How an antibody settles onto a DUF2187 domain: seventeen mutants, one after another

The surface that this antibody covers has two characters. One part is a strand region, where aliphatic side chains lie beside an arginine, a glutamine and a tyrosine. The other is a short, mostly polar helix, with an aspartate in the loop after it. The target is a DUF2187 domain-containing protein from Secundilactobacillus. Structures and binding outcomes alike are computed from models, and no experiment has tested them. Residue numbers simply count along each chain as shown.

Target sequence: MFVQKIMTGDFVKCSQDDQFKQPFFGRVCRVIGQQAVVEVLNFHFTDRQIVSTNDFYVTIPTKNLRRVKITKCQRPDLSS
Starting antibody, heavy then light: VH: EVQLVESGGGLVQPGGSLRLSCAASGFILEIYPIHWVRQAPGKGLEWVASILAVVRRIYYADSVKGRFTISADTSKNTAYLQMNSLRAEDTAVYYCARFSNSGGSGNFFAYWGQGTLVTVSS VL: DIQMTQSPSSLSASVGDRVTITCRASQSISNYLAWYQQKPGKAPKLLIYSASSLQSGVPSRFSGSRSGTDFTLTISSLQPEDFATYYCQQNYNYYTQVRTFGQGTKVEIK

Backbone model:
């Protein structure tokens, strides 16, 4: 079984994080060890306080991130 | 094991300057917000400043804006609080603290140093 | 600004007593509240996060609850090591990143 590598610059979905009620999408700003700093780009409105109190940057274990493709004609932070 | 160790406290005259250090171990300081929280003798806790070094996001309490500067040296895994124009009301134990970004305790201070005392008096 | 008002400011209790400490927020803060314990000369220790969740390694005699803007820390059976000062802290402020602590409640031996 191949492990997905998460790299700086990747667009990602996070489905498992104890702080968030819903999945969110973001961009990886830095990877250090098995942790990634993710800029939150798209999130469910019920998570707006968690996003705000983290100033739109959260540190997530890379195992909880899945790389996502950016479709043409979509902004990366607005995909559904 | 996550650890935070403050140093650099001491006695200083009003108007003076002092630089505090927060040495981190067990984690990469660059990717976690580092906070300074102070406690005047016999008083409660007051949040002072924070930094997220990787993206240079910095915030200050109104009581210290313009006088204090928070910074980090990621190569030394250390945060700093430069305190200028010190006043008697800045007398406190200064703690550095970090959130736990895992286990659900996210935006609350799970890790604290033991503190360093700053005394501002003539 | 969100103000956090703790009550009482101090209390005396005996080992085995049920102790209740209250923190009131000046506006709705949802469940973005924590409780800390601090002993003299020591750093604060996180007990309860998100109003009611127990931090790892904290004894189950500690519990937290919320009713509107009123938050309660309960110690079901006070132990000798529980004599300390307790602080609530909110992390709800939008855009300012300011964290506000209550003024503290000192729990003393009777």
């Amino acid at each position: 079984m191949f492990v997905q590598k998460i790299m700086t610059g990747d667009f990602v979905k996070c489905s498992q994080d104890d702080q968030f009620k819903q999945p969110f999408f973001g961009r990886v700003c830095r990877v250090i060890g098995q942790q990634a700093v993710v800029e939150v780009l798209n999130f469910h409105f019920t998570d707006r306080q968690i996003v705000s109190t983290n100033d739109f940057y959260v540190t997530i274990p890379t195992k909880n991130l899945r790389r996502v493709k950016i479709t043409k004609c979509q902004r990366p932070d607005l995909s559904s | 094991e996550v650890q935070l160790v403050e140093s650099g406290g001491g006695l200083v005259q009003p108007g003076g300057s002092l630089r505090l250090s927060c040495a981190a171990s067990g984690f990469i300081l660059e990717i976690y917000p580092i906070h300074w929280v102070r406690q005047a003798p016999g008083k409660g806790l007051e949040w002072v400043a924070s930094i997220l070094a990787v993206v240079r996001r910095i915030y200050y309490a109104d009581s210290v804006k313009g006088r204090f500067t928070i910074s980090a040296d990621t190569s030394k895994n250390t945060a700093y609080l430069q305190m200028n124009s010190l006043r008697a009301e800045d007398t406190a134990v200064y703690y550095c603290a970090r959130f736990s970004n895992s286990g659900g305790s996210g935006n609350f201070f799970a890790y604290w140093g033991q503190g360093t005392l700053v005394t501002v008096s003539s | 600004d969100i103000q956090m008002t703790q009550s009482p400011s101090s209390l005396s209790a005996s080992v085995g007593d049920r102790v209740t400490i209250t923190c009131r927020a000046s506006q709705s803060i949802s469940n973005y509240l924590a409780w800390y314990q601090q002993k003299p000369g020591k750093a604060p220790k996180l007990l309860i996060y998100s109003a009611s969740s127990l931090q790892s390694g904290v004894p189950s005699r500690f519990s937290g609850s919320r009713s509107g803007t009123d938050f309660t820390l309960t110690i079901s059976s006070l132990q000798p090591e529980d004599f300390a000062t307790y602080y609530c802290q909110q992390n709800y402020n939008y855009y300012t990143q300011v964290r506000t602590f209550g003024q503290g409640t000192k729990v003393e031996i009777k």

In the starting model the heavy chain takes the strands. Heavy I28 and I31 lie against target I32, heavy E30 forms a salt bridge with target R30, and heavy Y32 hydrogen-bonds to target Q35. Heavy R57 and Y59 both engage target D55. The light chain lies over the helix, where the side chains of light Q97 and R99 hydrogen-bond to the backbone of target S52 and T53. This antibody is the first template.

The first mutant carries light Q97->Y, in CDR-L3. One would expect it, compared with the template, to bind the target more weakly, so the template stays. Q97 reaches the backbone of target S52 through its side chain, whereas the model cannot place Y97 with confidence. A bulky ring probably makes a poor substitute for a compact amide here.

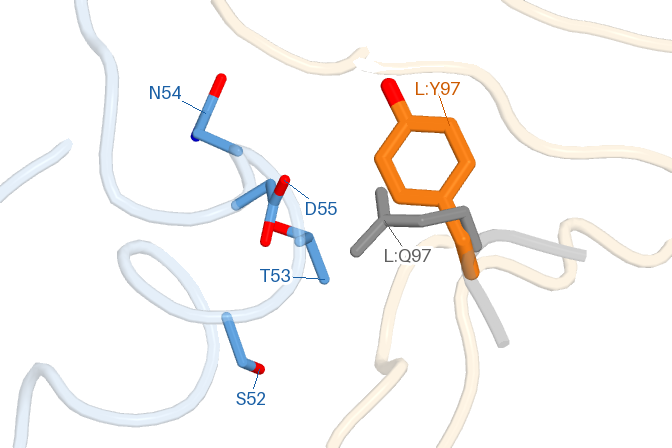
Light Q97->Y near target S52, T53, N54 and D55, with the old side chain in gray, the new one in orange and the target in blue. The close-ups each come from a single predicted structure, whose polar contacts are dashed; a bond that most other predictions lack is treated as absent in the text.

Next come three replacements together: heavy I28->W, heavy L52->R and light Y32->F. After them, the binder is predicted to hold on to the target more tightly than the template does, and this mutant becomes the new template. W28 still covers target I32. L52 only lay against target Y57, while R52 keeps that contact and adds hydrogen bonds to the Y57 backbone and to T59. F32 stays on Q49 and also meets I50 and T53. The added polar contacts of R52 may help, but the three effects cannot be separated.

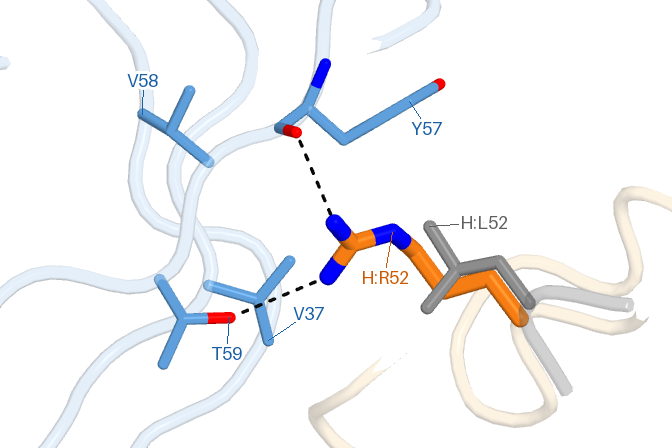
Heavy L52->R beside target V37, Y57, V58 and T59.

Heavy N101->S follows alone, in CDR-H3. With it in place, the binder appears in the predictions to match the template, which is kept. N101 has only light contact with target Q19 and T59, and S101 has only light contact with Q35. Exchanging one small polar side chain for another probably costs little where neither is firmly engaged.

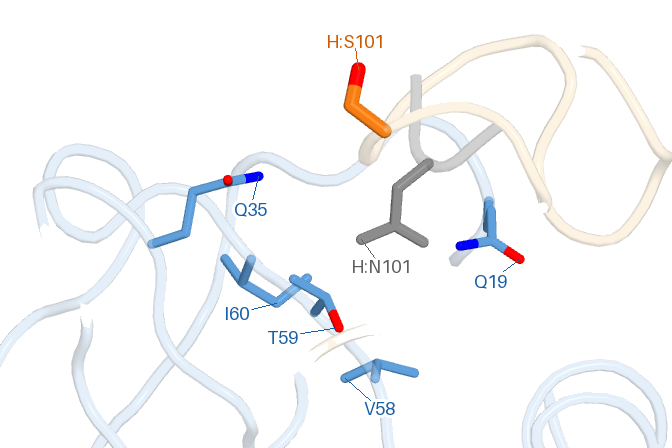
Heavy N101->S with target Q19, Q35, V58, T59 and I60.

Heavy N107->A, also in CDR-H3, is again a single replacement. The prediction: a better binder, and the new template. N107 brushes target Q19, I50, T53 and N54 without a hydrogen bond, whereas A107 sits firmly against T53. A small apolar side chain seems to suit this spot better than an amide with no partner. Elsewhere, heavy R52 gains a hydrogen bond to N54 and heavy S102 one to D18.

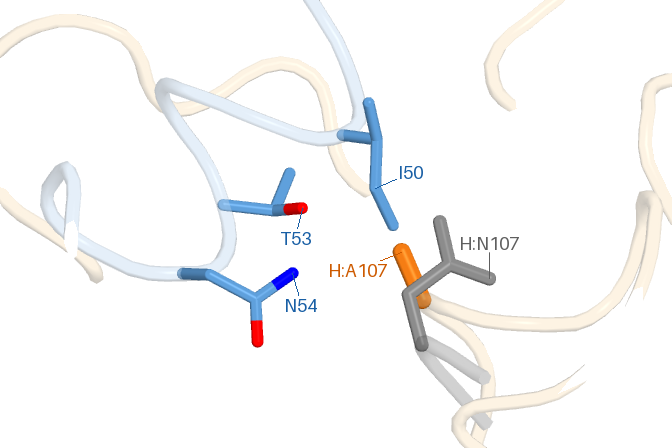
Heavy N107->A with target I50, T53 and N54.

The next mutant pairs heavy N101->L with heavy F108->S. Predicted binding vs. the template: far weaker, so the template stands. In this template the backbone of N101 hydrogen-bonds to target Q19; L101 loses that and only grazes Q35. F108 touched Q49 lightly, and S108 has no lasting contact. Heavy R52 also loses its hydrogen bonds to N54 and T59. An apolar leucine may disturb the loop, though the pair hides each share.

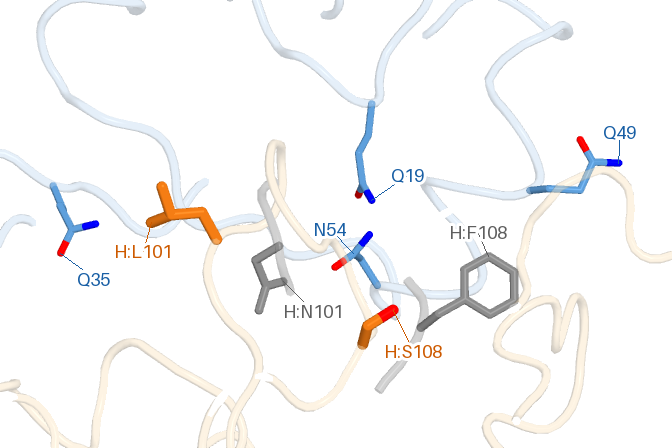
Heavy N101->L and F108->S with target Q19, Q35, Q49 and N54.

Heavy P33->R, heavy N101->S and light N93->S are combined next. One would expect this mutant, compared with the template, to bind the target more weakly, and it is not carried forward. R33 does gain a salt bridge with target D55, where P33 only brushed N54. Against that, S101 lacks the backbone hydrogen bond to Q19, and S93 no longer rests against T53 as N93 did. The gain in charge pairing apparently does not cover the losses.

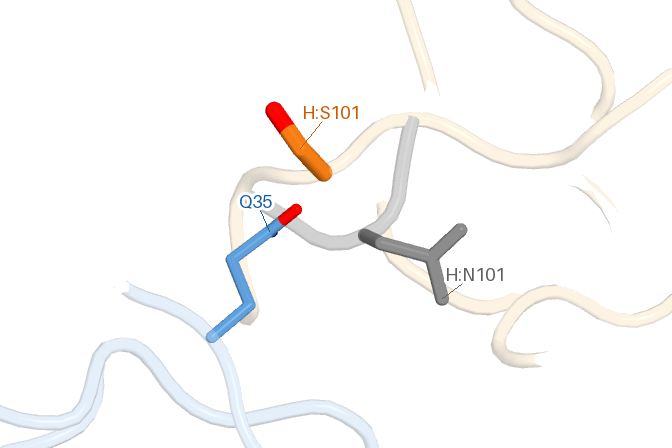
Heavy N101->S near target Q35, with the old binder laid onto the new pose.

Three replacements come together again: heavy R57->E, light N91->G and light Y94->D. After them, the binder is predicted to hold on to the target far more loosely than the template does, and the template remains. R57 forms a salt bridge with target D55 and lies along Y57; N91 and Y94 cover T53 and S52. None of the new side chains is placed with confidence. Setting a glutamate opposite an aspartate should repel, which is a likely part of the loss.

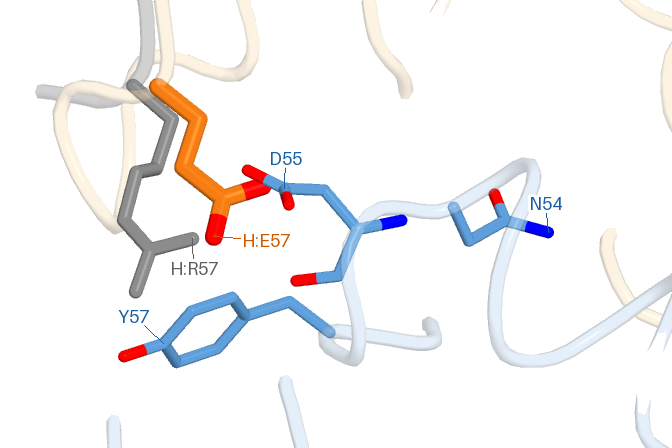
Heavy R57->E near target N54, D55 and Y57, with the mutant laid onto the earlier design's pose.

Light R99->N is tested alone, in CDR-L3. With it in place, the binder appears in the predictions to underperform the template by a wide margin, so nothing changes. The R99 side chain hydrogen-bonds to the backbone of target T53; N99 finds no steady partner. The shorter side chain probably cannot replace that contact. Several heavy-chain hydrogen bonds, to T59, Q19 and D18, vanish as well.

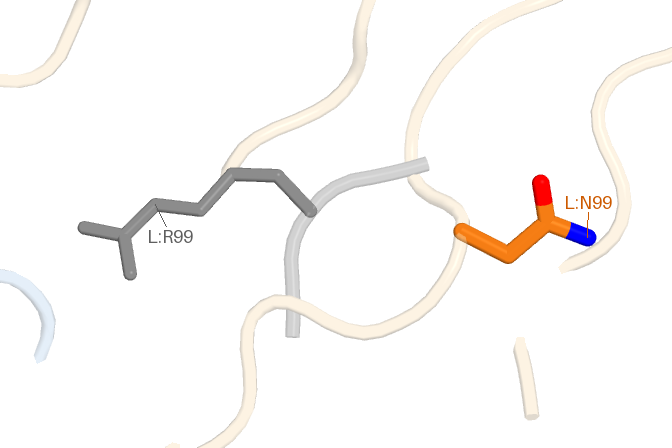
Light R99->N, with the old binder laid onto the new pose and no target residue close enough to be drawn.

Heavy G106->Y, another single replacement, puts a large ring into CDR-H3. The prediction: a worse binder, and the template holds. G106 barely meets target Q19 and I50, while Y106 lies squarely on Q19. Yet the backbone hydrogen bond from heavy N101 to Q19 is gone, as is the one from heavy R52 to N54. The likely reading is that the ring's bulk displaces better contacts around it.

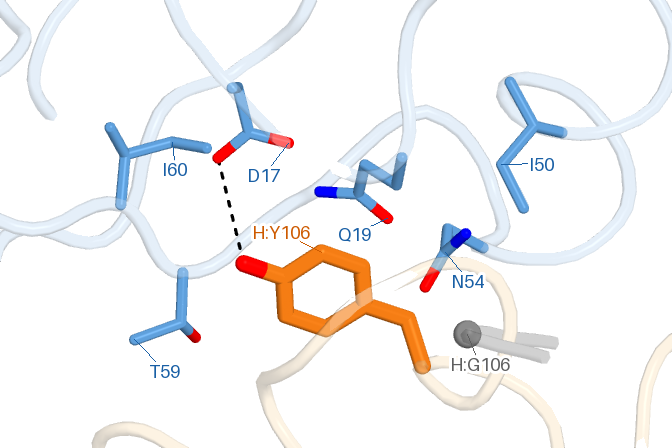
Heavy G106->Y with target D17, Q19, I50, N54, T59 and I60.

Heavy W28->T, light S30->D and light Q97->K form the next mutant. Predicted binding vs. the template: far weaker, and the template is retained. T28 still touches target I32, but with a much smaller side chain. D30 loses the slight contact S30 had with R48. K97 keeps the hydrogen bond to the S52 backbone and the contact with D55, and even adds a bond to S52 itself. The contacts at position 97 therefore do not explain the drop.

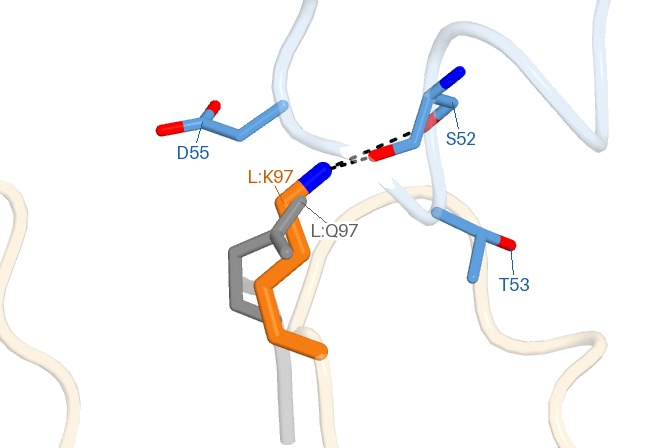
Light Q97->K with target S52, T53 and D55.

CDR-H3 then takes three replacements at once: heavy N101->L, heavy A107->G and heavy F108->L. One would expect this mutant, compared with the template, to bind the target more weakly; it is set aside. L101 rests on target T59 but gives up the backbone hydrogen bond to Q19. G107 only grazes T53, where A107 sat firmly, and L108 loses the light touch on Q49. Removing the methyl group of A107 may contribute, but no single change can be blamed.

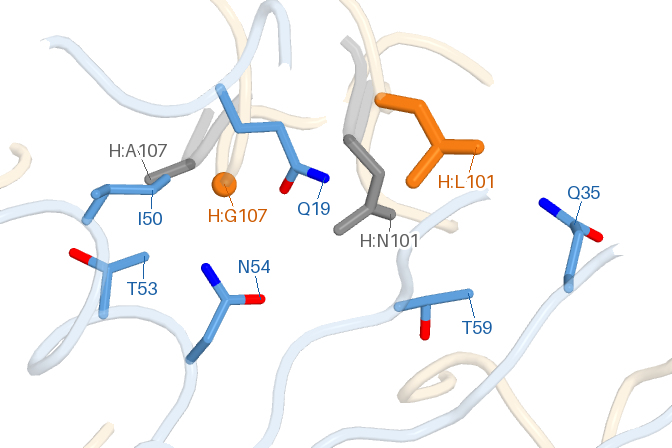
Heavy N101->L and A107->G with target Q19, Q35, I50, T53, N54 and T59.

Heavy Y32->N, heavy G103->E and heavy F108->Y come next. After them, the binder is predicted to hold on to the target far more loosely than the template does, and the template is unchanged. N32 loses the hydrogen bond to target Q35 and most of the contact with T59. E103 loses the backbone hydrogen bond to D18, and its negative charge beside that aspartate is probably unwelcome. Y108, by contrast, gains a hydrogen bond to Q49.

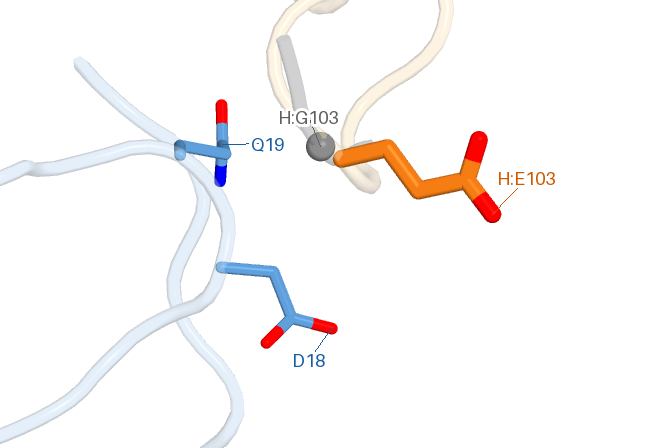
Heavy G103->E with target D18 and Q19.

The following mutant has heavy Y32->F, heavy G104->A and light R99->P. With these in place, the binder appears in the predictions to underperform the template badly, so the template stays. F32 keeps the ring against target Q35 and T59 but cannot hydrogen-bond to Q35. A104 brushes D18 much as G104 did. P99 loses the bond to the T53 backbone, and losing that polar side chain probably matters, though the mixture prevents a firm assignment.

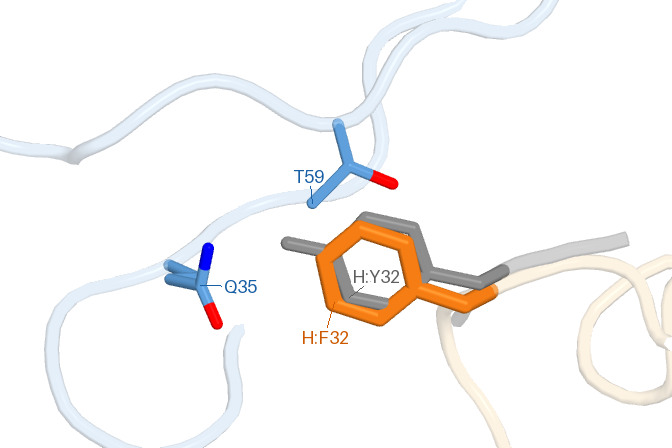
Heavy Y32->F with target Q35 and T59.

Heavy Y32->D and heavy S102->D are paired next. The prediction: a much worse binder, not carried forward. D32 hydrogen-bonds to target T59 but gives up the tyrosine's ring and its bond to Q35. S102 hydrogen-bonds to D18, and D102 has no steady contact, plausibly because two aspartates repel. Heavy I31 also loses its contacts with Q35 and V37.

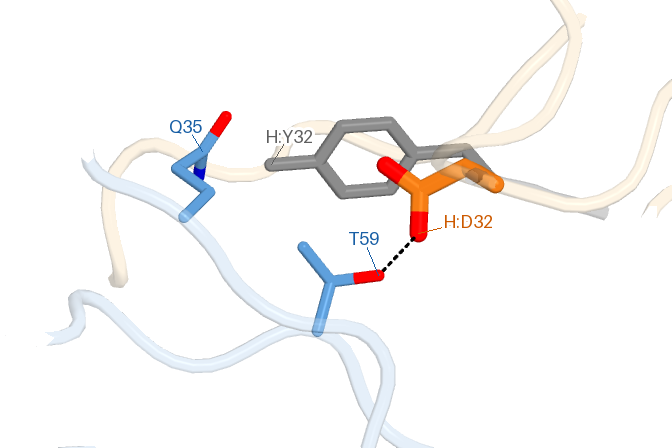
Heavy Y32->D with target Q35 and T59.

Heavy P33->R returns, now with heavy F108->Y. Predicted binding vs. the template: stronger, and this mutant becomes the new template. R33 forms the same salt bridge with target D55 as before, and Y108 turns a light touch on Q49 into a hydrogen bond. Added charge pairing and a polar hydroxyl both fit the gain, but the pair does not show which matters more. Light N91 no longer rests on T53.

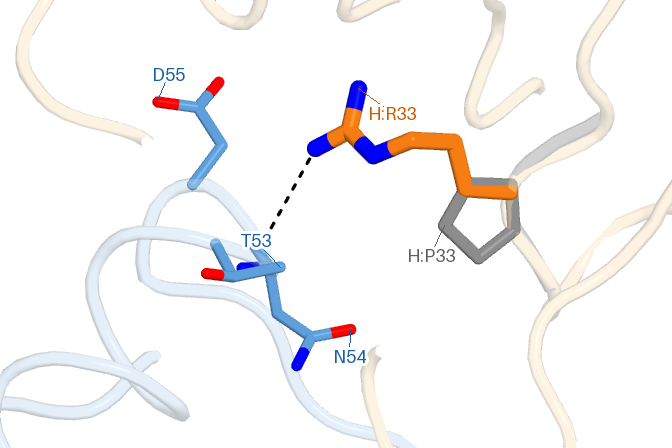
Heavy P33->R with target T53, N54 and D55.

On this template, heavy W28->Y, heavy N101->V and heavy Y108->F are combined. One would expect the mutant, compared with the template, to bind the target more weakly, so the template is kept. Y28 still covers target I32. V101 loses the backbone hydrogen bond to Q19, and F108, lacking the hydroxyl, has no steady contact with Q49. Lost polar contacts are a reasonable explanation, shared among the three.

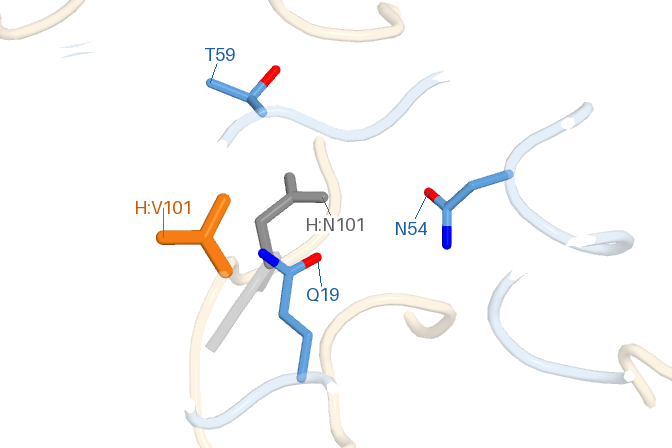
Heavy N101->V with target Q19, N54 and T59.

Finally, heavy I31->L, heavy N101->S and light Q97->N are made together. After them, the binder is predicted to hold on to the target far more loosely than the template does, which leaves the template in place. L31 keeps most contacts but leaves target V37. S101 loses the backbone bond to Q19, and N97, one carbon shorter than glutamine, loses its bond to the S52 backbone. That shorter reach may be part of the cause.

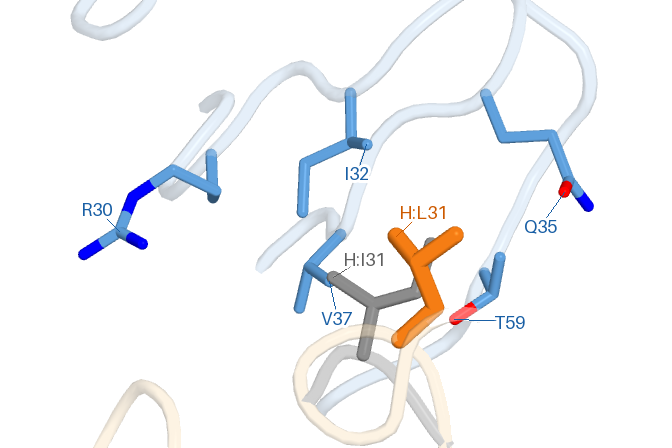
Heavy I31->L with target R30, I32, Q35, V37 and T59.

The best design is therefore the mutant that added heavy P33->R and F108->Y, and it is predicted to bind far better than the starting antibody. The model of its interface is moderately confident.

Final antibody, heavy then light: VH: EVQLVESGGGLVQPGGSLRLSCAASGFWLEIYRIHWVRQAPGKGLEWVASIRAVVRRIYYADSVKGRFTISADTSKNTAYLQMNSLRAEDTAVYYCARFSNSGGSGAYFAYWGQGTLVTVSS VL: DIQMTQSPSSLSASVGDRVTITCRASQSISNFLAWYQQKPGKAPKLLIYSASSLQSGVPSRFSGSRSGTDFTLTISSLQPEDFATYYCQQNYNYYTQVRTFGQGTKVEIK

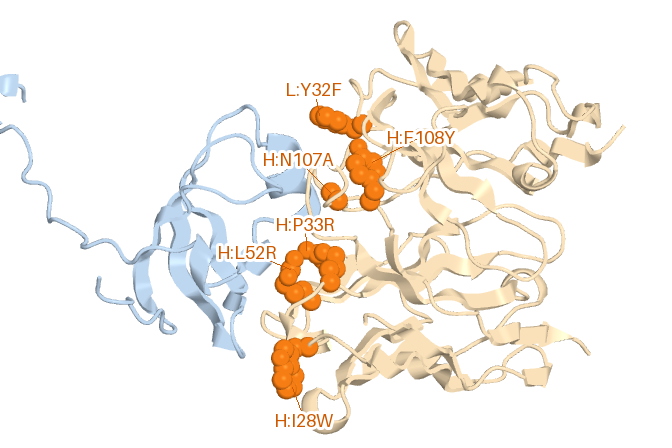
The whole final complex, with the target in pale blue, the binder in pale orange and the side chains that differ from the start as orange spheres.

Taken together, the predictions favor a binder that treats the two parts of this surface differently. On the strands, they favor an aliphatic side chain at heavy 31 and a tyrosine at heavy 32, whose ring and hydroxyl both find partners; N, F and D there all appear in much weaker mutants, though never alone. Tryptophan at heavy 28 and arginine at heavy 52 belong to the improved designs, again without isolated proof.

Around target D55, positive charge looks suitable: arginine at heavy 57, and probably at heavy 33, though R33 also occurs in a weaker mutant. Near D18, added acids at heavy 102 and 103 are best avoided.

In CDR-H3, the clearest single result is alanine at heavy 107, small and apolar against T53. Heavy 106 should stay glycine rather than tyrosine. Asparagine at heavy 101 is worth keeping: serine alone was neutral on an earlier template, but every later mutant that changed it is weaker. Tyrosine at heavy 108 can reach Q49, yet it does not rescue a mutant damaged elsewhere.

Over the helix, light R99 is the firmest requirement, since R99->N alone is predicted to cost a great deal. Light Q97 should also stay, as tyrosine alone weakens predicted binding and the mutants with K or N fare worse still, in company with other changes.